# Designing a minibinder against an Actinomycetes tetratricopeptide repeat-containing protein

Target sequence: MSEHHSDWCLRCGHNHRHGPTGDLSGAIPLFEQTLSDTVRVLSEDHPDTLTARNNLACAYQSAGDLNQAIPLFEQTLSDTVQVLGKVHPLTKAVRCAHVAACAQRAVDGPKMM

Starting binder sequence: MSEEERIRFRLEVLKFILELAKSRAEEDEEGEGEAEEEEEAKLKAKVDKNDEEMKEFVKEALEAVEQ

Here is the predicted structure of the unmutated complex.
Amino acid sequence: MSEHHSDWCLRCGHNHRHGPTGDLSGAIPLFEQTLSDTVRVLSEDHPDTLTARNNLACAYQSAGDLNQAIPLFEQTLSDTVQVLGKVHPLTKAVRCAHVAACAQRAVDGPKMM
Amino acid sequence: MSEEERIRFRLEVLKFILELAKSRAEEDEEGEGEAEEEEEAKLKAKVDKNDEEMKEFVKEALEAVEQ
């Protein structure tokens, strides 16, 4: 089996595994359905809808789908700034998550999609 | 539970599984395991025992993060 038994790092003592545990790709439909329902019930610019969009983007990031995650973070950040303001806790959370996703993309390198 | 309250609860559950996924990827979170079990129990306790749709949502979300 070429799968590493664990990506355990001898130096830090942490497992750097990217296996099934911790991967939300199987949960993506739940996030998408919840966003769709939230838009239907509350509208596209409701603060809870913005939360649902951020959650979905985080799920894409967890699944490694940065091509989906980063644009959604950018759109959501713009909307949270306009609707809630720059200092609102959700706006700050989206900004932080967007920075993390972009850092992850830089580590992974550009992908030709 | 109103439609809006159901939405907020679903968002709360999804946020919890995002945190679970991050915690489980790190593997050195033994103390957090107990805190995660307590939070999971609180989320389940908020669901009306006759609300089968929401009980299934919570179950599916938790199972997805364990896969």

The structures and effects on binding described here all come from computational prediction, and none is a laboratory measurement.

## The binder's first helix

Trial 1 makes the swaps I7V and E66A. Binder I7, in helix 1, rests on target D37 and T38, while E66 sits in a loop with no lasting target contact. The pair is predicted to be advantageous and becomes the current lead. V7 keeps both neighbors and adds target V41 and L42, though binder L11 loses target T51. The smaller side chain may nestle closer to this nonpolar patch, but its effect cannot be separated from E66A.

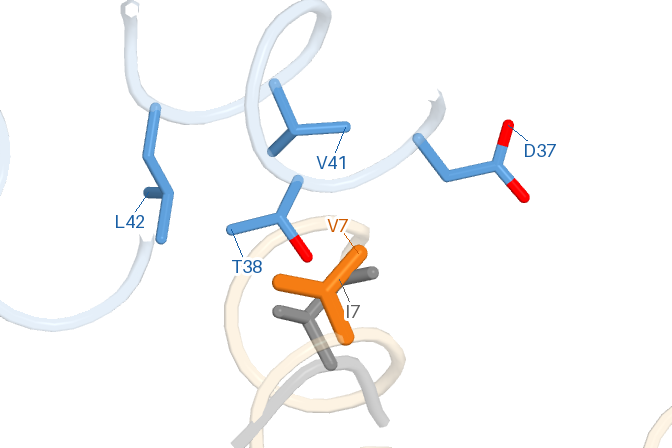
I7V beside target D37, T38, V41 and L42, with the old side chain gray, the new one orange and target residues blue. Dashes in these pictures mark polar contacts in a single prediction; the text goes by what most predictions agree on, which may be fewer bonds.

Trial 2 tries L14M, A21F and D28F. In helix 1, L14 lies against target L30, F31 and T34, and A21 against target G22 and L24; loop residue D28 has no regular partner. The design ranks worse and is dropped. M14 keeps its partners and F21 adds target D23 and S62, but the binder repositions and its R10 loses a hydrogen bond to target T34. The bulky ring may be displacing the helix.

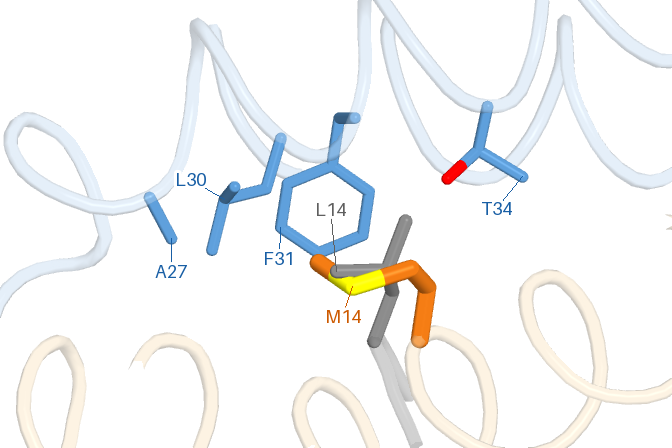
L14M with target A27, L30, F31 and T34.

## Loops and neighboring helices

Trial 3 combines E29P, G33R and E60L. Binder E29, in a loop, and G33, in helix 2, do not engage the target, whereas E60 in helix 3 leans on target L30. The calculation favors the set, and all three swaps join the current lead. L60 keeps that contact, and the other two still make none. Leucine plausibly suits a hydrophobic neighbor better than charged glutamate does, although the swaps are not tested apart.

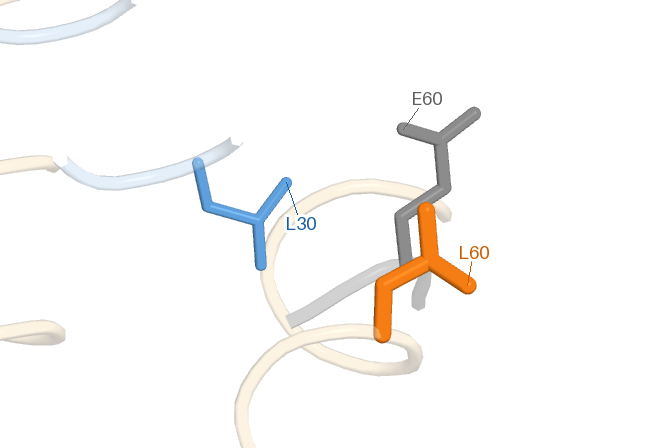
E60L next to target L30.

Trial 4 brings E27G, E36F and Q67N. None of these binder residues, E36 in helix 2 and the others in loops, holds a consistent target contact. The result ranks better and takes over as the current lead. The replacements form no lasting contacts either, so the interface does not explain the gain.

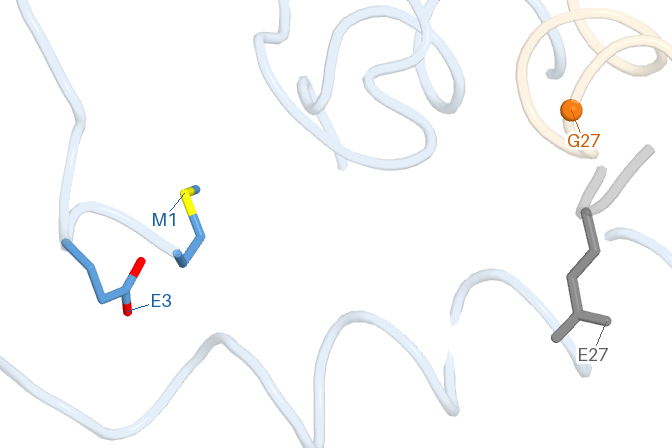
E27G with target M1 and E3.

## Along the target's helical face

Trial 5 introduces V7F and A64W. Binder V7 sits among target D37, T38, V41 and L42, and A64 in helix 3 meets target A27. This is predicted to be severely damaging, so the current lead stays. F7 loses target L42, W64 merely grazes target D23, and the salt bridge from binder E3 to target R40 disappears. One or both rings may be too large for these close approaches.

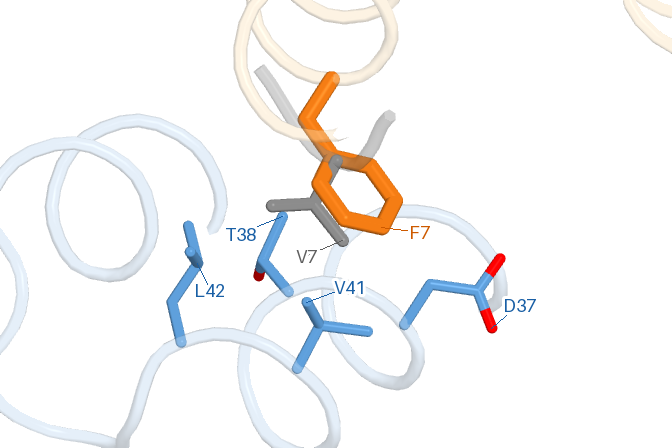
V7F among target D37, T38, V41 and L42.

Trial 6 pairs R8N with F57S. Binder R8 forms a salt bridge with target D48, and F57 in helix 3 covers target L30. The calculation strongly disfavors the pair, and neither is kept. N8 only brushes target D48, and S57 has no stable partner. Losing either the charge pair or the hydrophobic cover could be responsible.

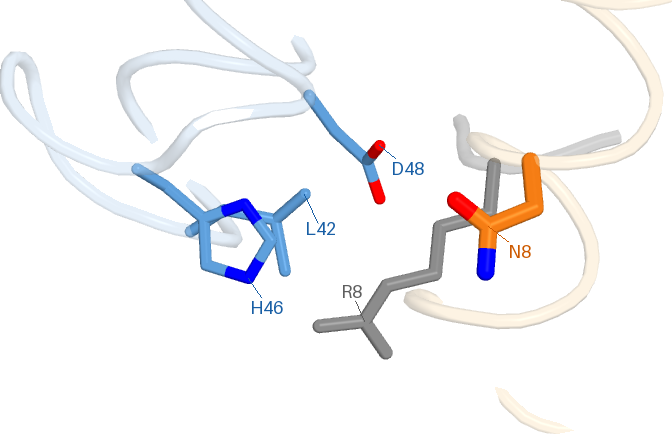
R8N near target L42, H46 and D48.

Trial 7 makes E3F, L11E and A64G. Binder E3 pairs with target R40 and touches V41, L11 contacts target T34, D48 and A52, and A64 meets target A27. Together the swaps are predicted to be tolerated, leaving the current lead in place. F3 trades the salt bridge for packing against target D37 and V41, E11 hydrogen-bonds to target T38, and G64 skims the region around target A27. The new interactions may offset those lost.

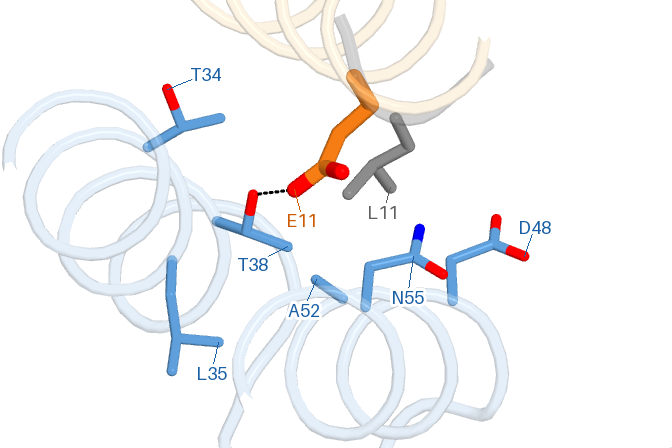
L11E with target T34, L35, T38, D48, A52 and N55.

Trial 8 tests K15T and R24L, both in helix 1. Binder K15 just reaches target N55, and R24 has no regular partner. The ranking is essentially unchanged, and the swaps are not adopted. T15 gains a hydrogen bond to target N55, while the new leucine stays unengaged. A bond at the rim may add little because water can satisfy the same groups.

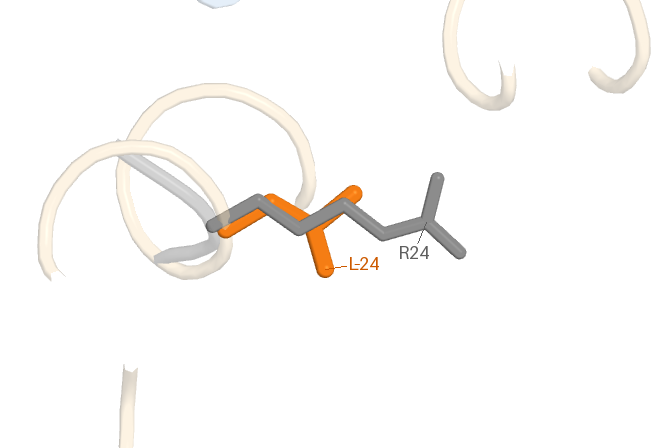
R24L, with the old binder overlaid on the new pose and no target residue near enough to draw.

## Charged residues and the groove beside them

Trial 9 combines E3W and R8N, replacing the binder residues that form salt bridges with target R40 and D48, respectively. The design ranks about level with the current lead, which stands. W3 rests on target V41, and N8 lightly touches target L42 and D48. Both bridges appear dispensable, unless tryptophan compensates for them, which points toward F57S as the likelier problem in trial 6.

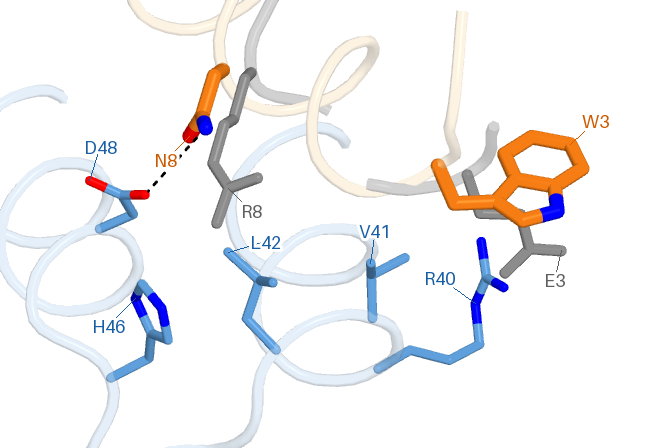
R8N and E3W with target R40, V41, L42, H46 and D48.

Trial 10 tries R8Y and L14M. Binder R8 pairs with target D48, and L14 lies on target L30, F31 and T34. The calculation disfavors this design, and it is set aside. Y8 contacts target L42 and hydrogen-bonds to D48, and M14 keeps its neighbors, but binder R10 lets go of target T34. That hydrogen bond also vanished in trial 2, hinting that methionine subtly alters how the helix sits.

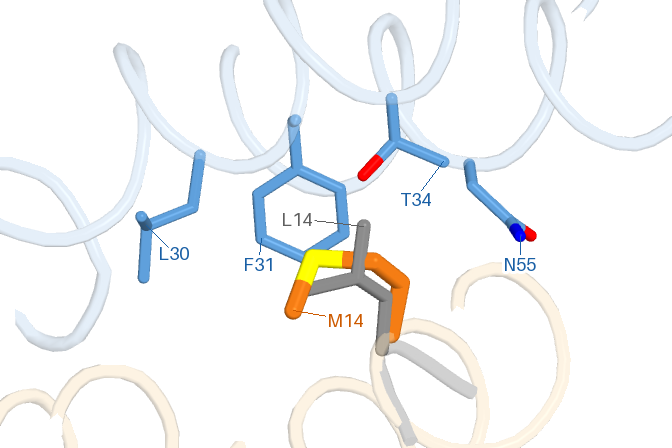
L14M beside target L30, F31, T34 and N55.

Trial 11 makes E4Q, L18I and F57S. Binder E4 touches target V41 and L42, L18 fills a pocket of target L24, F31, N55, C58 and A59, and F57 covers target L30. The design ranks far worse and is discarded. Q4 retains its contacts, but I18 misses target L24 and A59, and S57 again disengages. Thinner hydrophobic packing at these two sites is the likely cost.

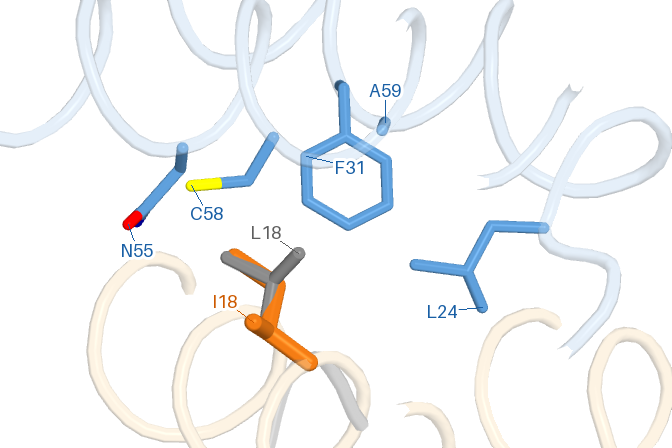
L18I among target L24, F31, N55, C58 and A59.

Trial 12 brings R10Q, K15L and F57I. Binder R10 hydrogen-bonds to target T34 and forms a salt bridge with D37, K15 grazes target N55, and F57 contacts target L30. The set is predicted to be very damaging and goes no further. The binder moves, with Q10 keeping only the hydrogen bond, L15 still peripheral and I57 off the target. The missing charge, the missing ring or both may explain it.

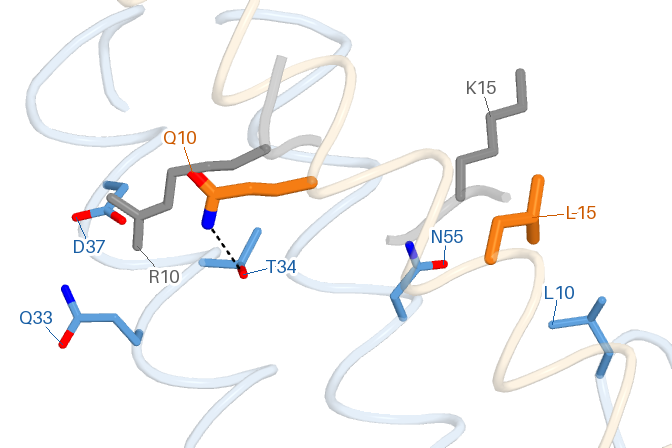
R10Q and K15L with target L10, Q33, T34, D37 and N55.

## The surface around target F31

Trial 13 combines L14I, L18Y and L60E. Binder L14 and L18 both touch target F31, with L18 extending into its pocket, and L60 rests on target L30. The calculation heavily disfavors the trio, so the current lead holds. I14 keeps its partners, but Y18 retains only target L24 and C58, and E60 hardly reaches target L30. Tyrosine probably fits the pocket poorly, and restoring glutamate may undo some of trial 3's gain.

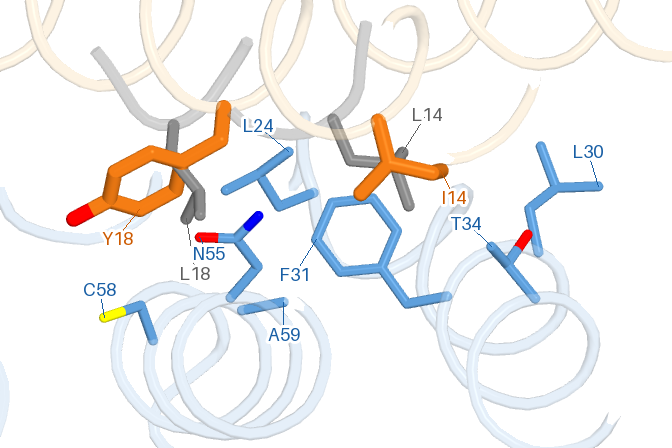
L18Y and L14I with target L24, L30, F31, T34, N55, C58 and A59.

Trial 14 pairs R10N with L11K. Binder R10 grips target T34 and D37, and L11 contacts target T34, D48 and A52. This ranks much worse and is not kept. K11 gains a salt bridge to target D48 and touches T51, but N10 only skims target T34. Since position 11 accepted glutamate earlier, the lost arginine is the stronger suspect.

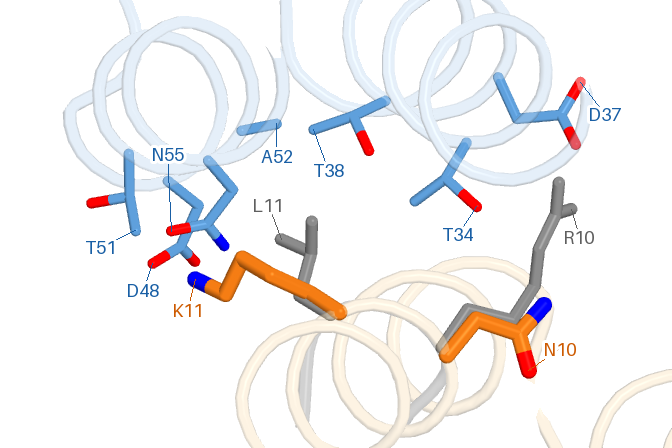
L11K and R10N with target T34, D37, T38, D48, T51, A52 and N55.

Trial 15 tests A21L and N67A. Binder A21 abuts target L24, and the terminal N67 has no regular partner. The pair is predicted to be damaging and is left behind. L21 still touches target L24, but binder V65 no longer does, and A67 stays unengaged. As with phenylalanine in trial 2, extra bulk at position 21 may crowd this corner.

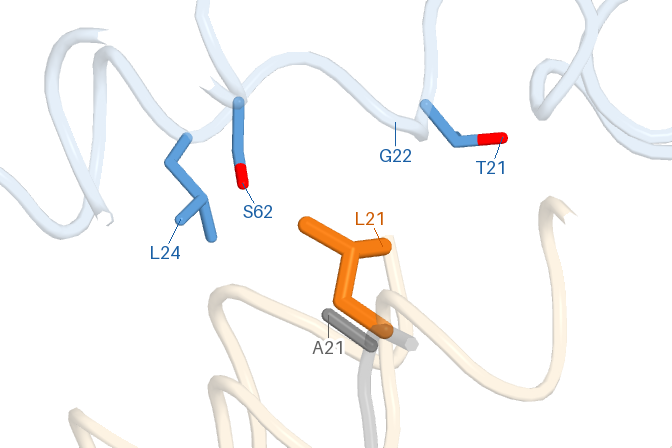
A21L near target T21, G22, L24 and S62.

Trial 16 makes L14V, L18I and A25V. Binder L14 spans target L30, F31 and T34, L18 occupies its pocket, and A25 brushes target P20. The design falls far below the current lead in the ranking and is dropped. V14 and I18 each contact only target F31 and N55, while V25 stays marginal. Side chains that branch near the backbone probably lack leucine's reach and are less comfortable in a helix.

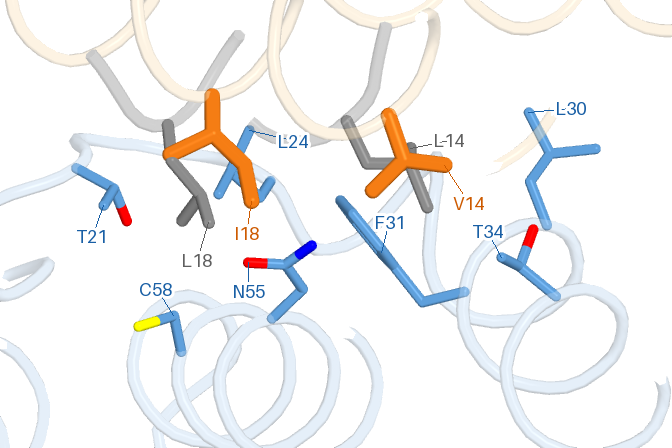
L18I and L14V with target T21, L24, L30, F31, T34, N55 and C58.

Trial 17 tries L11V and K15R. Binder L11 lies against target T34, D48 and A52, and K15 grazes target N55. Both together are predicted to be tolerated, and the current lead is retained. V11 contacts target T51 and A52 and makes a backbone hydrogen bond to N55, which R15 only brushes. This stretch seems to allow several arrangements.

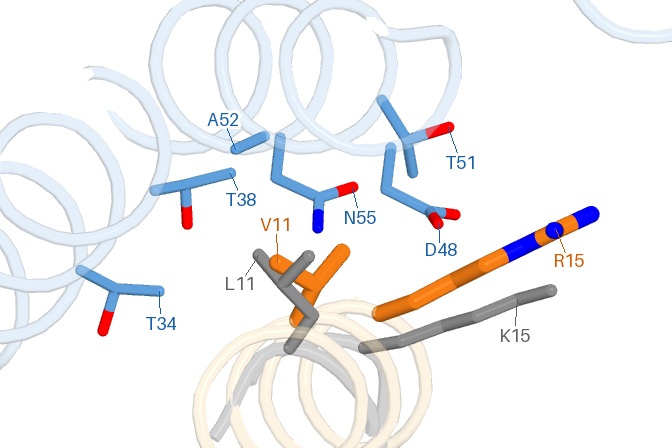
L11V and K15R with target T34, T38, D48, T51, A52 and N55.

Trial 18 combines L18F, F57Y and L60I. Binder L18 sits in the pocket by target F31, while F57 and L60 share target L30. The calculation strongly disfavors the combination, which is discarded. F18 gains target T21 but loses F31 and A59. Y57 and I60 keep target L30, and Y57 hydrogen-bonds to target T34, as binder R10 loses that bond. A ring may misfit the pocket, and tyrosine may displace the arginine.

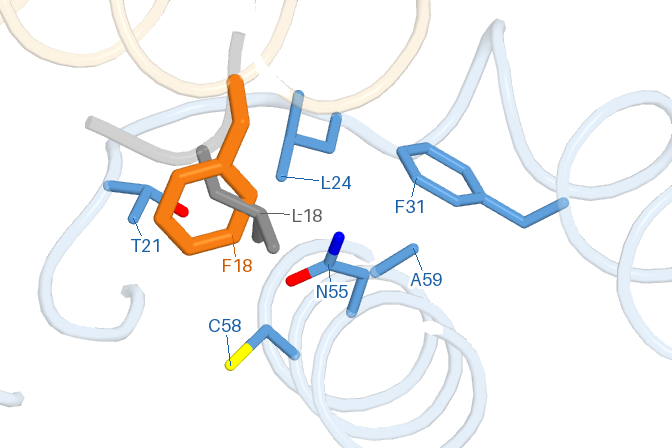
L18F with target T21, L24, F31, N55, C58 and A59.

## What the predictions favor at this interface

The best design is the one from trial 4, carrying I7V, E27G, E29P, G33R, E36F, E60L, E66A and Q67N. It ranks far better than the start, with a confidently predicted interface.

Final binder sequence: MSEEERVRFRLEVLKFILELAKSRAEGDPEGEREAFEEEEAKLKAKVDKNDEEMKEFVKLALEAVAN

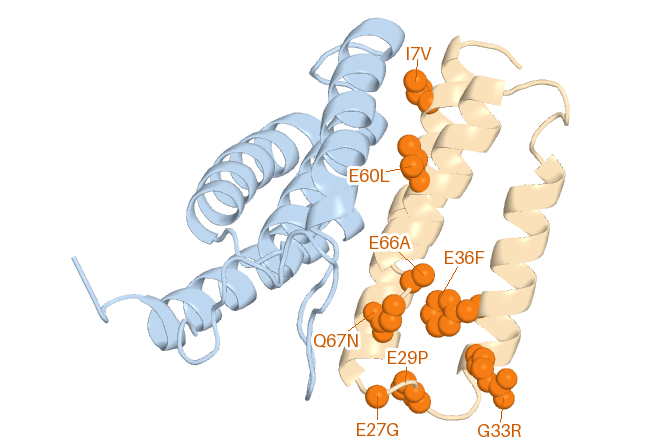
The final complex, with the target pale blue, the binder pale orange and side chains that differ from the start as orange spheres.

Because every trial bundles swaps, the preferences at single positions are inferences. The predictions favor a hydrophobic core: binder L14 and L18 around target F31, with F57 and L60 over target L30. Beside it, they favor binder R10, whose length and charge let it reach both target T34 and D37. Every design that replaces L14, L18, F57 or R10 ranks worse, even when the substitutes are chemically similar.

Compact side chains are favored at the close approaches: valine at binder position 7, and alanine at 21 and 64. Binder positions 3, 8, 11 and 15 look more permissive, and adding polar bonds there brings no predicted gain. The changes to avoid are large rings at 7, 18, 21 or 64, shorter or differently branched substitutes for the core leucines, and anything that pulls binder R10 away from the target.